Mutating an antibody Fv against ribonuclease P protein component 2

The target was ribonuclease P protein component 2 from Pyrococcus horikoshii: MMRKLKTLPPTLRDKNRYIAFEIISDGDFTKDEVKELIWKSSLEVLGETGTAIVKPWLIKFDPNTKTGIVRCDREYVEYLRFALMLVSEFNGKRLIIRTLGVSGTIKRLKRKFLAKYGWK

The starting antibody Fv was: VH: EVQLVQSGAEVKKPGSSVKVSCKASGGTFSFSNISWVRQAPGQGLEWMGGIVLLLKHTNYAQKFQGRVTITADESTSTAYMELSSLRSEDTAVYYCARRFGLSGDNYHPSWGQGTLVTVSS VL: NFMLTQPHSVSESPGKTVTISCTRSSGDDGRFFVYWYQQRPGSAPTTVIYRNDKRPSGVPDRFSGSIDSSSNSASLTISGLKTEDEADYYCQSLDSETASNVFGGGTKLTVL

Folding the sequences together gives this model.
Amino acid sequence: MMRKLKTLPPTLRDKNRYIAFEIISDGDFTKDEVKELIWKSSLEVLGETGTAIVKPWLIKFDPNTKTGIVRCDREYVEYLRFALMLVSEFNGKRLIIRTLGVSGTIKRLKRKFLAKYGWK
Amino acid sequence: EVQLVQSGAEVKKPGSSVKVSCKASGGTFSFSNISWVRQAPGQGLEWMGGIVLLLKHTNYAQKFQGRVTITADESTSTAYMELSSLRSEDTAVYYCARRFGLSGDNYHPSWGQGTLVTVSS
Amino acid sequence: NFMLTQPHSVSESPGKTVTISCTRSSGDDGRFFVYWYQQRPGSAPTTVIYRNDKRPSGVPDRFSGSIDSSSNSASLTISGLKTEDEADYYCQSLDSETASNVFGGGTKLTVL
């Protein structure tokens, strides 16, 4: 059987949602620090089992603009957004995470919410 | 002050079903992650499944998929585990265990007292 | 899926120190915690260590937990061993792919 393969079947692509976010802080953060603070917030709000179900995963973070993209399970977007809203401090640095928007694809997310920060 | 009180022991015939209750007190029930764990005589602990109440998500061990149903009643702060098509190998003590998703003193699991279910002809 | 392997039994004299190992069979993502439960004969389990190395209120400080990521293992250490510590001990961790709890087979501790 010969066929032209795409990346993922439509049903698998539809299981994810992408959240664009901005870190508001006087301090700077690396991608690794942002991965850890998202993970820690999810654990504290949702627990280990909840985190395994929600599946937060940092896709990309631009330290210059302090903007990024986090993926999660489509059914649990609002729970991850809530956990992110509760973050106030990491490694002695105060911060707020502002949710810029949500989309089913990274392409639409960038166009709608991240283009003004220089994302292509 | 976190307490889990389970329903009493039951004797069942093969092929029937059993429903064990687990009433929780202390803390906010909706933030509970409740697991069901069984222990056959002389054997170790075996996870059967659980419910994350905040997410309304149930998850079952593959071994029990299709035979176990886990539910909860928020108005009575009670979780339930129902096991169908019982066999003699299902003779065990059934435990519920609770932990909260939120950080704090209640992050560690608390265990119910156990419910003996005996399956015999 | 992974397994947690514990020794079947350990024994030691009162006042001494014992360590019970818990080894994960595959893939250490380092993101989820190890828990330790004590079960005395005829009783429900109780938590003695949570989140790798933390003790619930009321658990004596002679109970300690540790992890070794390089060997995919965790350890429960009980110092100043007492006869009331004679029990079965289980480790437990979460399988992050399936959101399933995995228990070790249990270790019978005998205090001679």

The site was mostly helical. Heavy-chain CDR-H2 covered target Thr49, Gly50, Ile53, Tyr76 and Tyr79, CDR-H3 ran along target Glu44 to Gly47, and the light chain met target Trp39, Leu43 and Glu48. Below, antibody residues carry their chain name, all others belong to the target, and numbering is sequential along each chain. None of these antibodies was made or assayed; structures and binding effects alike were computed.

The first mutant was heavy-chain S103T + light-chain F32W. The serine had made a backbone hydrogen bond with Glu44, and the phenylalanine had rested on Trp39 and Glu48. Predicted binding seemed slightly stronger, and this became the current lead. The threonine kept the bond and added packing against Glu44, while the tryptophan found no lasting contact. The extra methyl may have helped, although neither mutation was tried alone.

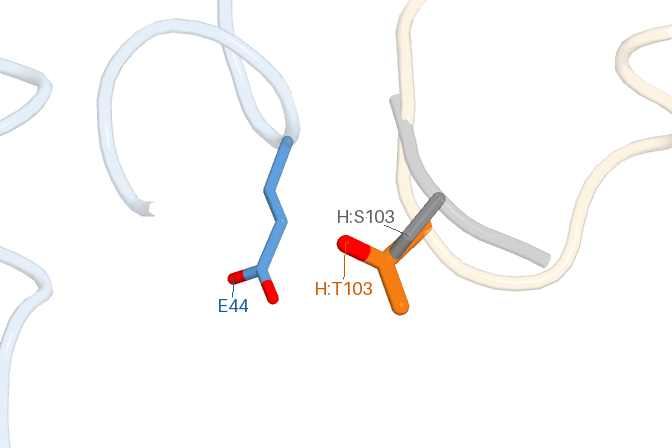
Heavy-chain S103T beside Glu44, with the old side chain gray, the new one orange and the target blue. Dashes in these pictures mark polar contacts in a single prediction; the text goes by what most predictions agree on, which may be fewer bonds.

Heavy-chain L54M + light-chain R31E replaced residues lying against Tyr79 and Trp39, respectively. The pair made for an essentially unchanged binder in the model. The methionine added Leu46 and a backbone hydrogen bond to Tyr79, and the glutamate hydrogen-bonded to Trp39, but these additions brought no evident benefit.

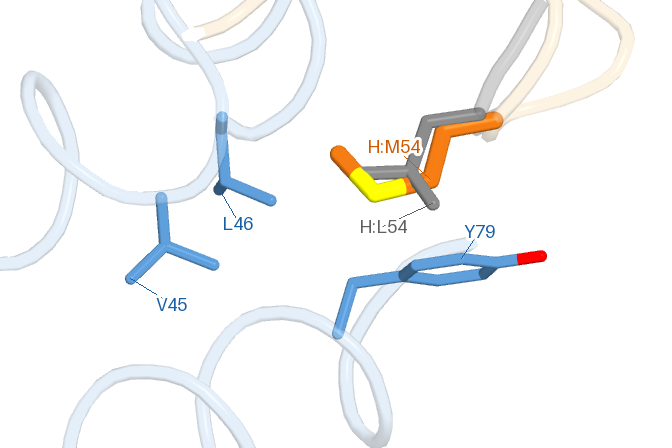
Heavy-chain L54M with Val45, Leu46 and Tyr79.

In heavy-chain H57M + G101R, the histidine had touched Ile53 and hydrogen-bonded to Tyr76, while the glycine had only grazed Leu43 through Gly47. The antibody's hold was predicted to loosen greatly. The arginine bonded to the Glu44 and Val45 backbone, and the methionine lay against Ile53 and Tyr76. However, heavy-chain Val52 and Leu55 both left Ile53, suggesting that CDR-H2 had been unseated.

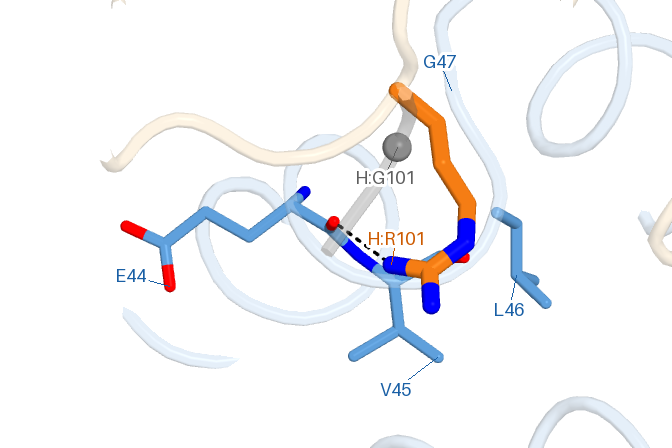
Heavy-chain G101R with Glu44 through Gly47.

Heavy-chain G101N + light-chain R31I changed that glycine again, along with the arginine on Trp39. The prediction indicated little effect on affinity. The isoleucine stayed on Trp39 and the asparagine reached Leu46 and Gly47, but heavy-chain Leu102 lost Val45, perhaps an even trade.

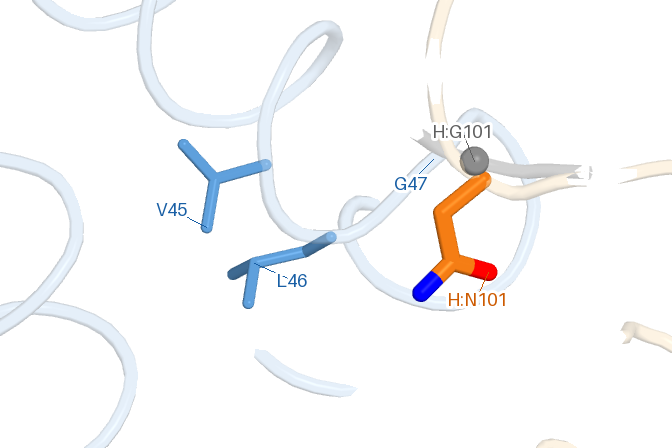
Heavy-chain G101N with Val45, Leu46 and Gly47.

Heavy-chain L102K + light-chain E97W replaced the leucine on Val45 and a glutamate whose backbone bonded to Lys55. Computed binding seemed level with the current lead. The new lysine leaned on Glu44 without forming a salt bridge, and the tryptophan preserved the backbone bond, which presumably needed no particular side chain.

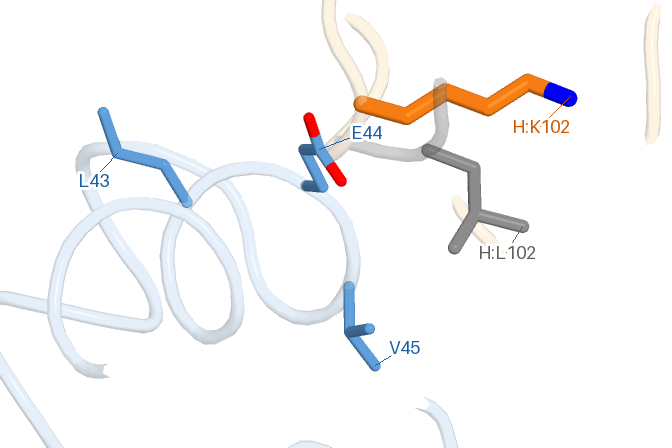
Heavy-chain L102K with Leu43, Glu44 and Val45.

In heavy-chain V52Y + light-chain F33H, the valine had covered Thr49 and Ile53, and the phenylalanine Leu43 and Glu48. The result was a slightly worse predicted binder. The tyrosine spread onto Leu46 and Gly50, while the histidine hydrogen-bonded to Glu48 but gave up Leu43. Lost hydrophobic contact there and at Val45 may have outweighed the gains.

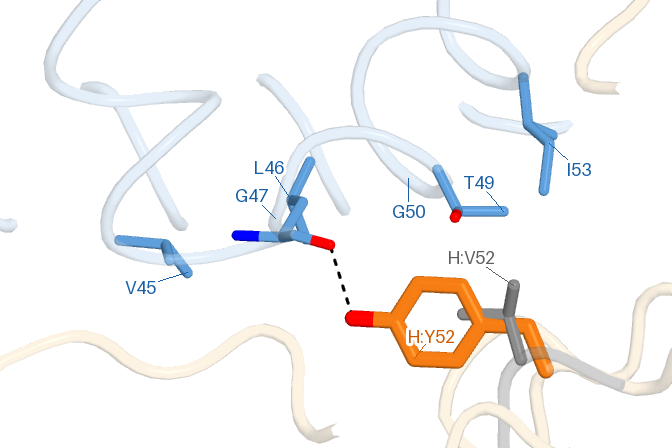
Heavy-chain V52Y with Leu46, Thr49, Gly50 and Ile53.

Heavy-chain N33L + light-chain L94R removed an asparagine hydrogen-bonded to Thr49 and a leucine set against Glu48. The modelled hold loosened drastically, and the antibody could not be placed reliably, leaving no contacts to interpret. A long, charged arginine may not have fitted beside Glu48 despite the complementary charge, but either mutation could have been responsible.

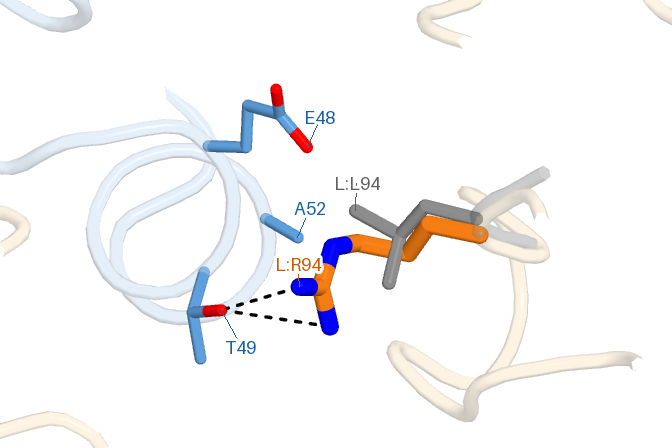
Light-chain L94R with Glu48, Thr49 and Ala52.

Heavy-chain H57L + light-chain F33N altered the histidine on Ile53 and Tyr76 and the phenylalanine on Leu43 and Glu48. The calculation pointed to a large affinity loss. The leucine additionally reached Leu5, and the asparagine bonded to Glu48 but lost Leu43. The antibody shifted, and heavy-chain Val52 left Ile53, so both sides of the interface were probably disturbed.

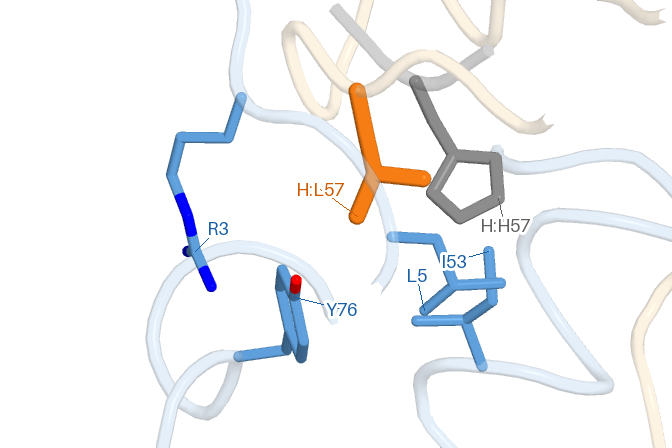
Heavy-chain H57L with Arg3, Leu5, Ile53 and Tyr76.

Heavy-chain H57Y + light-chain E97W replaced the same histidine and the glutamate bonded through its backbone to Lys55. Predicted binding seemed weaker than for the current lead. The tyrosine traded Tyr76 for Arg3, the tryptophan moved to Thr7, and heavy-chain Val52 again lost Ile53. Since light-chain E97W had been tolerated earlier, the tyrosine was the likelier cause.

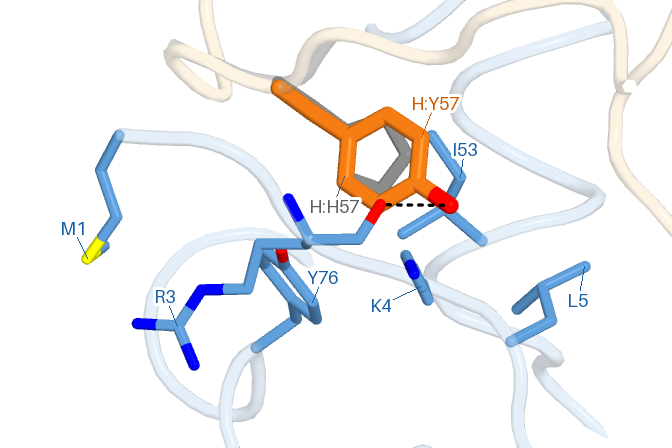
Heavy-chain H57Y with Ile53, Tyr76 and N-terminal residues including Arg3.

Heavy-chain N33T + light-chain R31S shortened the side chains that met Thr49 and Trp39. This made for a comparable binder in the prediction. The threonine only brushed Thr49, the serine had no stable partner, and heavy-chain Arg99 lost its salt bridge to Glu48. Either those interactions mattered little, or new light-chain contacts with Met1 compensated.

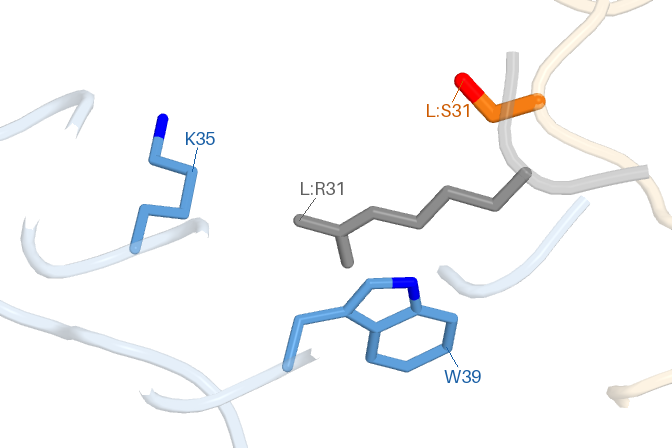
Light-chain R31S with Lys35 and Trp39.

Heavy-chain H57K + light-chain E97S returned to the histidine on Ile53 and Tyr76 and the glutamate at Lys55. The grip was predicted to hold about steady. The lysine kept Ile53 without bonding to Tyr76, and the serine let go of Lys55, so both hydrogen bonds looked dispensable. Unlike methionine, leucine and tyrosine, lysine left heavy-chain Val52 on Ile53, perhaps because its charged tip favored solvent over new packing.

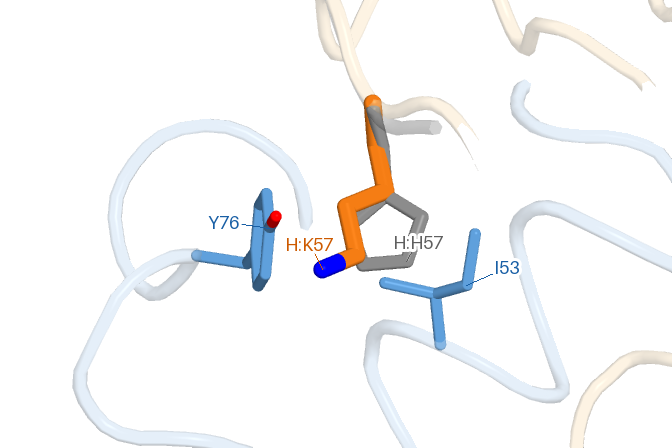
Heavy-chain H57K with Ile53 and Tyr76.

In light-chain A99V + S100Q, the alanine had skimmed Thr49, Ala52 and Ile53, and the serine had made no regular contact. The model suggested no real change in affinity. The valine settled against Ala52 and Ile53 while the glutamine stayed free; the added packing was apparently too modest to register.

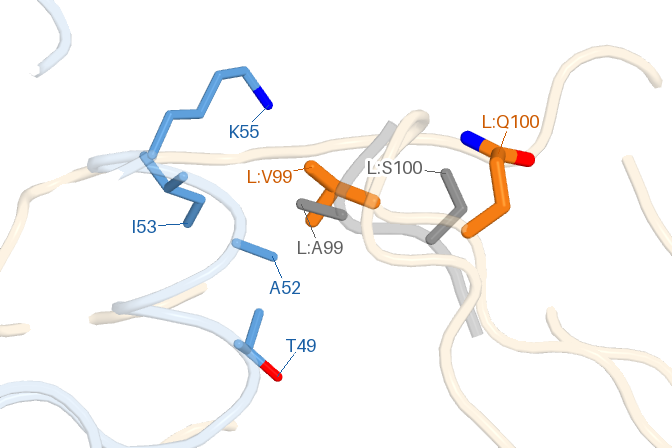
Light-chain A99V + S100Q with Thr49, Ala52, Ile53 and Lys55.

Heavy-chain G101H + light-chain W32S changed the glycine beside Leu43 through Gly47 and the disengaged tryptophan. Computed binding seemed slightly stronger, and both mutations entered the current lead. The histidine lay across Val45, Leu46 and Gly47 and bonded to the Val45 backbone. The serine hardly reached Glu48, but the backbone of light-chain Phe33 regained a hydrogen bond to that glutamate. Either gain could explain the result.

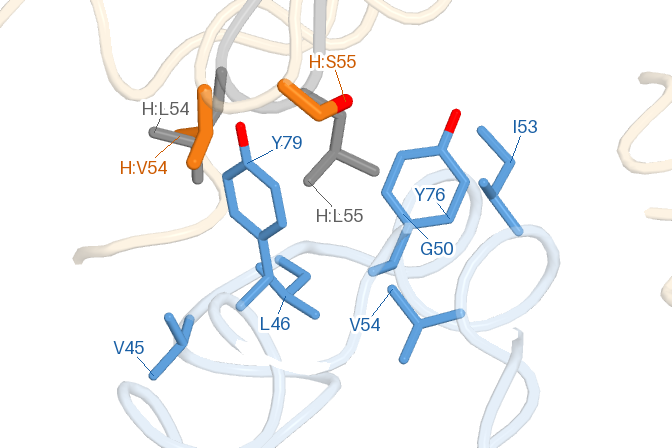
Heavy-chain L55S + L54V with Gly50, Ile53, Tyr76 and Tyr79.

Heavy-chain L54V + L55S, which had been tried just before that mutant and on the previous lead, shortened one leucine lying on Tyr79 and another nestled among Gly50, Ile53, Tyr76 and Tyr79. It made for a far worse predicted binder, with no dependable placement. Stripping hydrophobic bulk from this patch was the likely reason, although the two mutations were not separated.

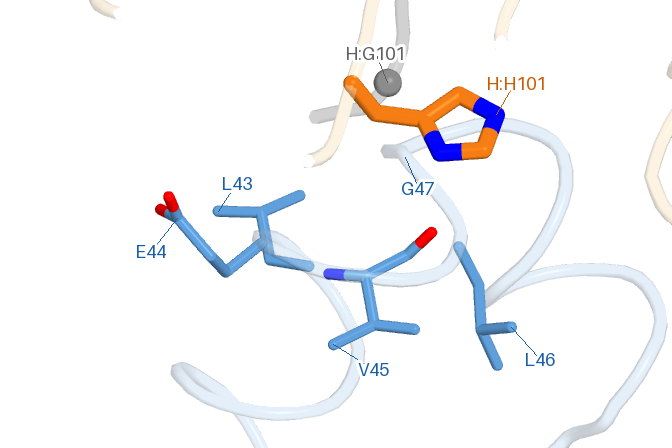
Heavy-chain G101H with Leu43 through Gly47.

Heavy-chain N33T + H57K, made on the current lead with its new histidine, replaced the residues hydrogen-bonded to Thr49 and Tyr76. The hold was predicted to tighten slightly, and both were carried forward. Both bonds disappeared, but the lysine retained Ile53, heavy-chain Val52 gained Gly50, and heavy-chain His101 and Leu102 reached Glu44. Each mutation had appeared in a neutral mutant, so the benefit may have depended on their pairing or the new background.

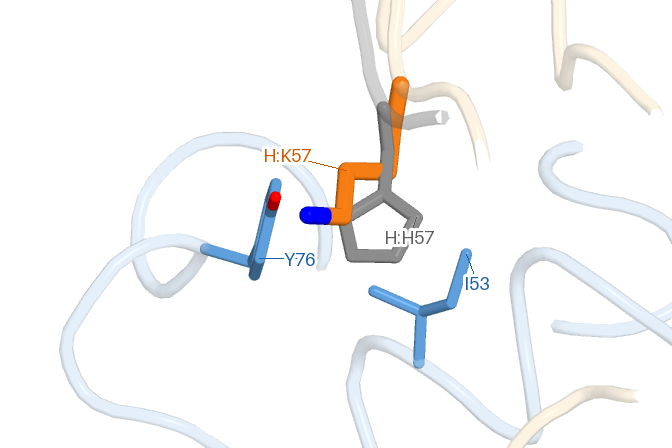
Heavy-chain H57K beside Ile53 and Tyr76.

In heavy-chain R99E + light-chain A99V, the arginine had formed a salt bridge with Glu48, and the alanine by now rested on Ile53. The prediction signalled a slight affinity gain, making this the current lead. The glutamate had no persistent contact, the valine stayed on Ile53, and heavy-chain Val52 and Leu55 picked up Ile53 and Gly50, respectively. Closer hydrophobic packing plausibly outweighed the lost salt bridge.

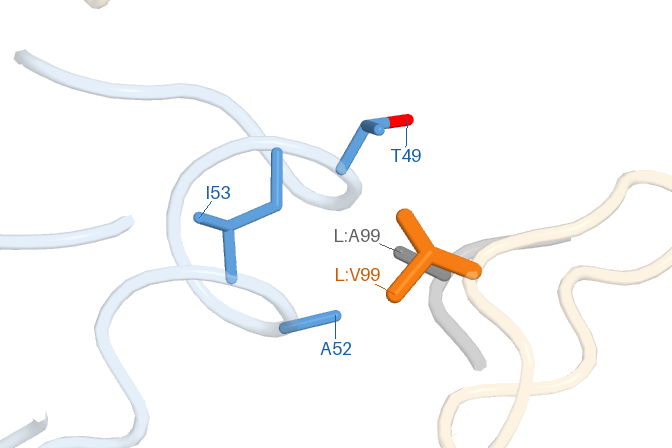
Light-chain A99V with Thr49, Ala52 and Ile53.

Heavy-chain G104K + light-chain N101W changed two residues without stable target contacts. Predicted binding seemed level with the current lead, which was kept. The lysine remained free and the tryptophan merely grazed Thr49, so the extra bulk probably buried little surface.

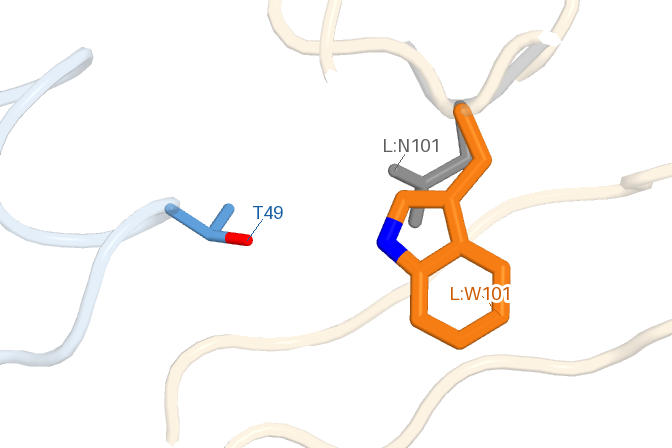
Light-chain N101W with Thr49.

The best design carried heavy-chain N33T + H57K + R99E + G101H + S103T and light-chain F32S + A99V. Although each step was slight, it was predicted to bind far better than the start, with a confidently modelled interface.

Its sequence was: VH: EVQLVQSGAEVKKPGSSVKVSCKASGGTFSFSTISWVRQAPGQGLEWMGGIVLLLKKTNYAQKFQGRVTITADESTSTAYMELSSLRSEDTAVYYCAREFHLTGDNYHPSWGQGTLVTVSS VL: NFMLTQPHSVSESPGKTVTISCTRSSGDDGRSFVYWYQQRPGSAPTTVIYRNDKRPSGVPDRFSGSIDSSSNSASLTISGLKTEDEADYYCQSLDSETVSNVFGGGTKLTVL

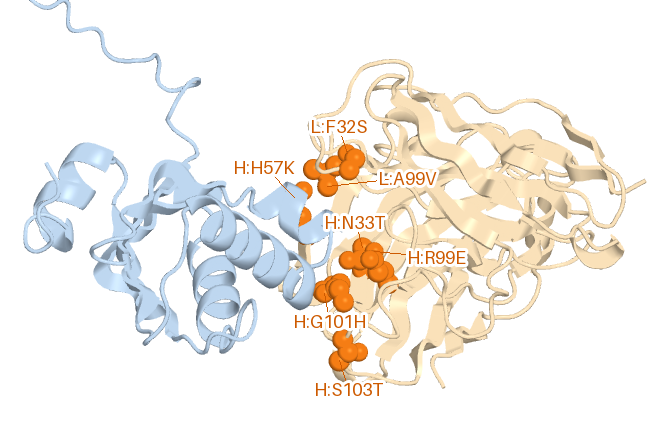
The final complex, with the target pale blue, the antibody pale orange and mutated side chains as orange spheres.

The predictions favored aliphatic side chains over the patch around Gly50, Ile53, Tyr76 and Tyr79, supplied by heavy-chain Val52, Leu54 and Leu55 and joined by light-chain Val99. Beside them, heavy-chain position 57 suited lysine or histidine. Along Glu44 to Gly47, histidine at heavy-chain position 101 offered both packing and hydrogen bonds to the target backbone. Glu48 was held by light-chain Phe33, Tyr35 and Leu94 through packing and hydrogen bonds, with no need for a salt bridge, while light-chain position 31 tolerated varied chemistry.

Because mutations came in pairs, the warnings are inferences. The predictions argued against shrinking the CDR-H2 leucines, putting methionine, leucine or tyrosine at heavy-chain position 57, replacing light-chain Phe33 with a polar residue, or combining heavy-chain N33L with light-chain L94R. Above all, they favored keeping CDR-H2 seated on Ile53 over collecting extra hydrogen bonds.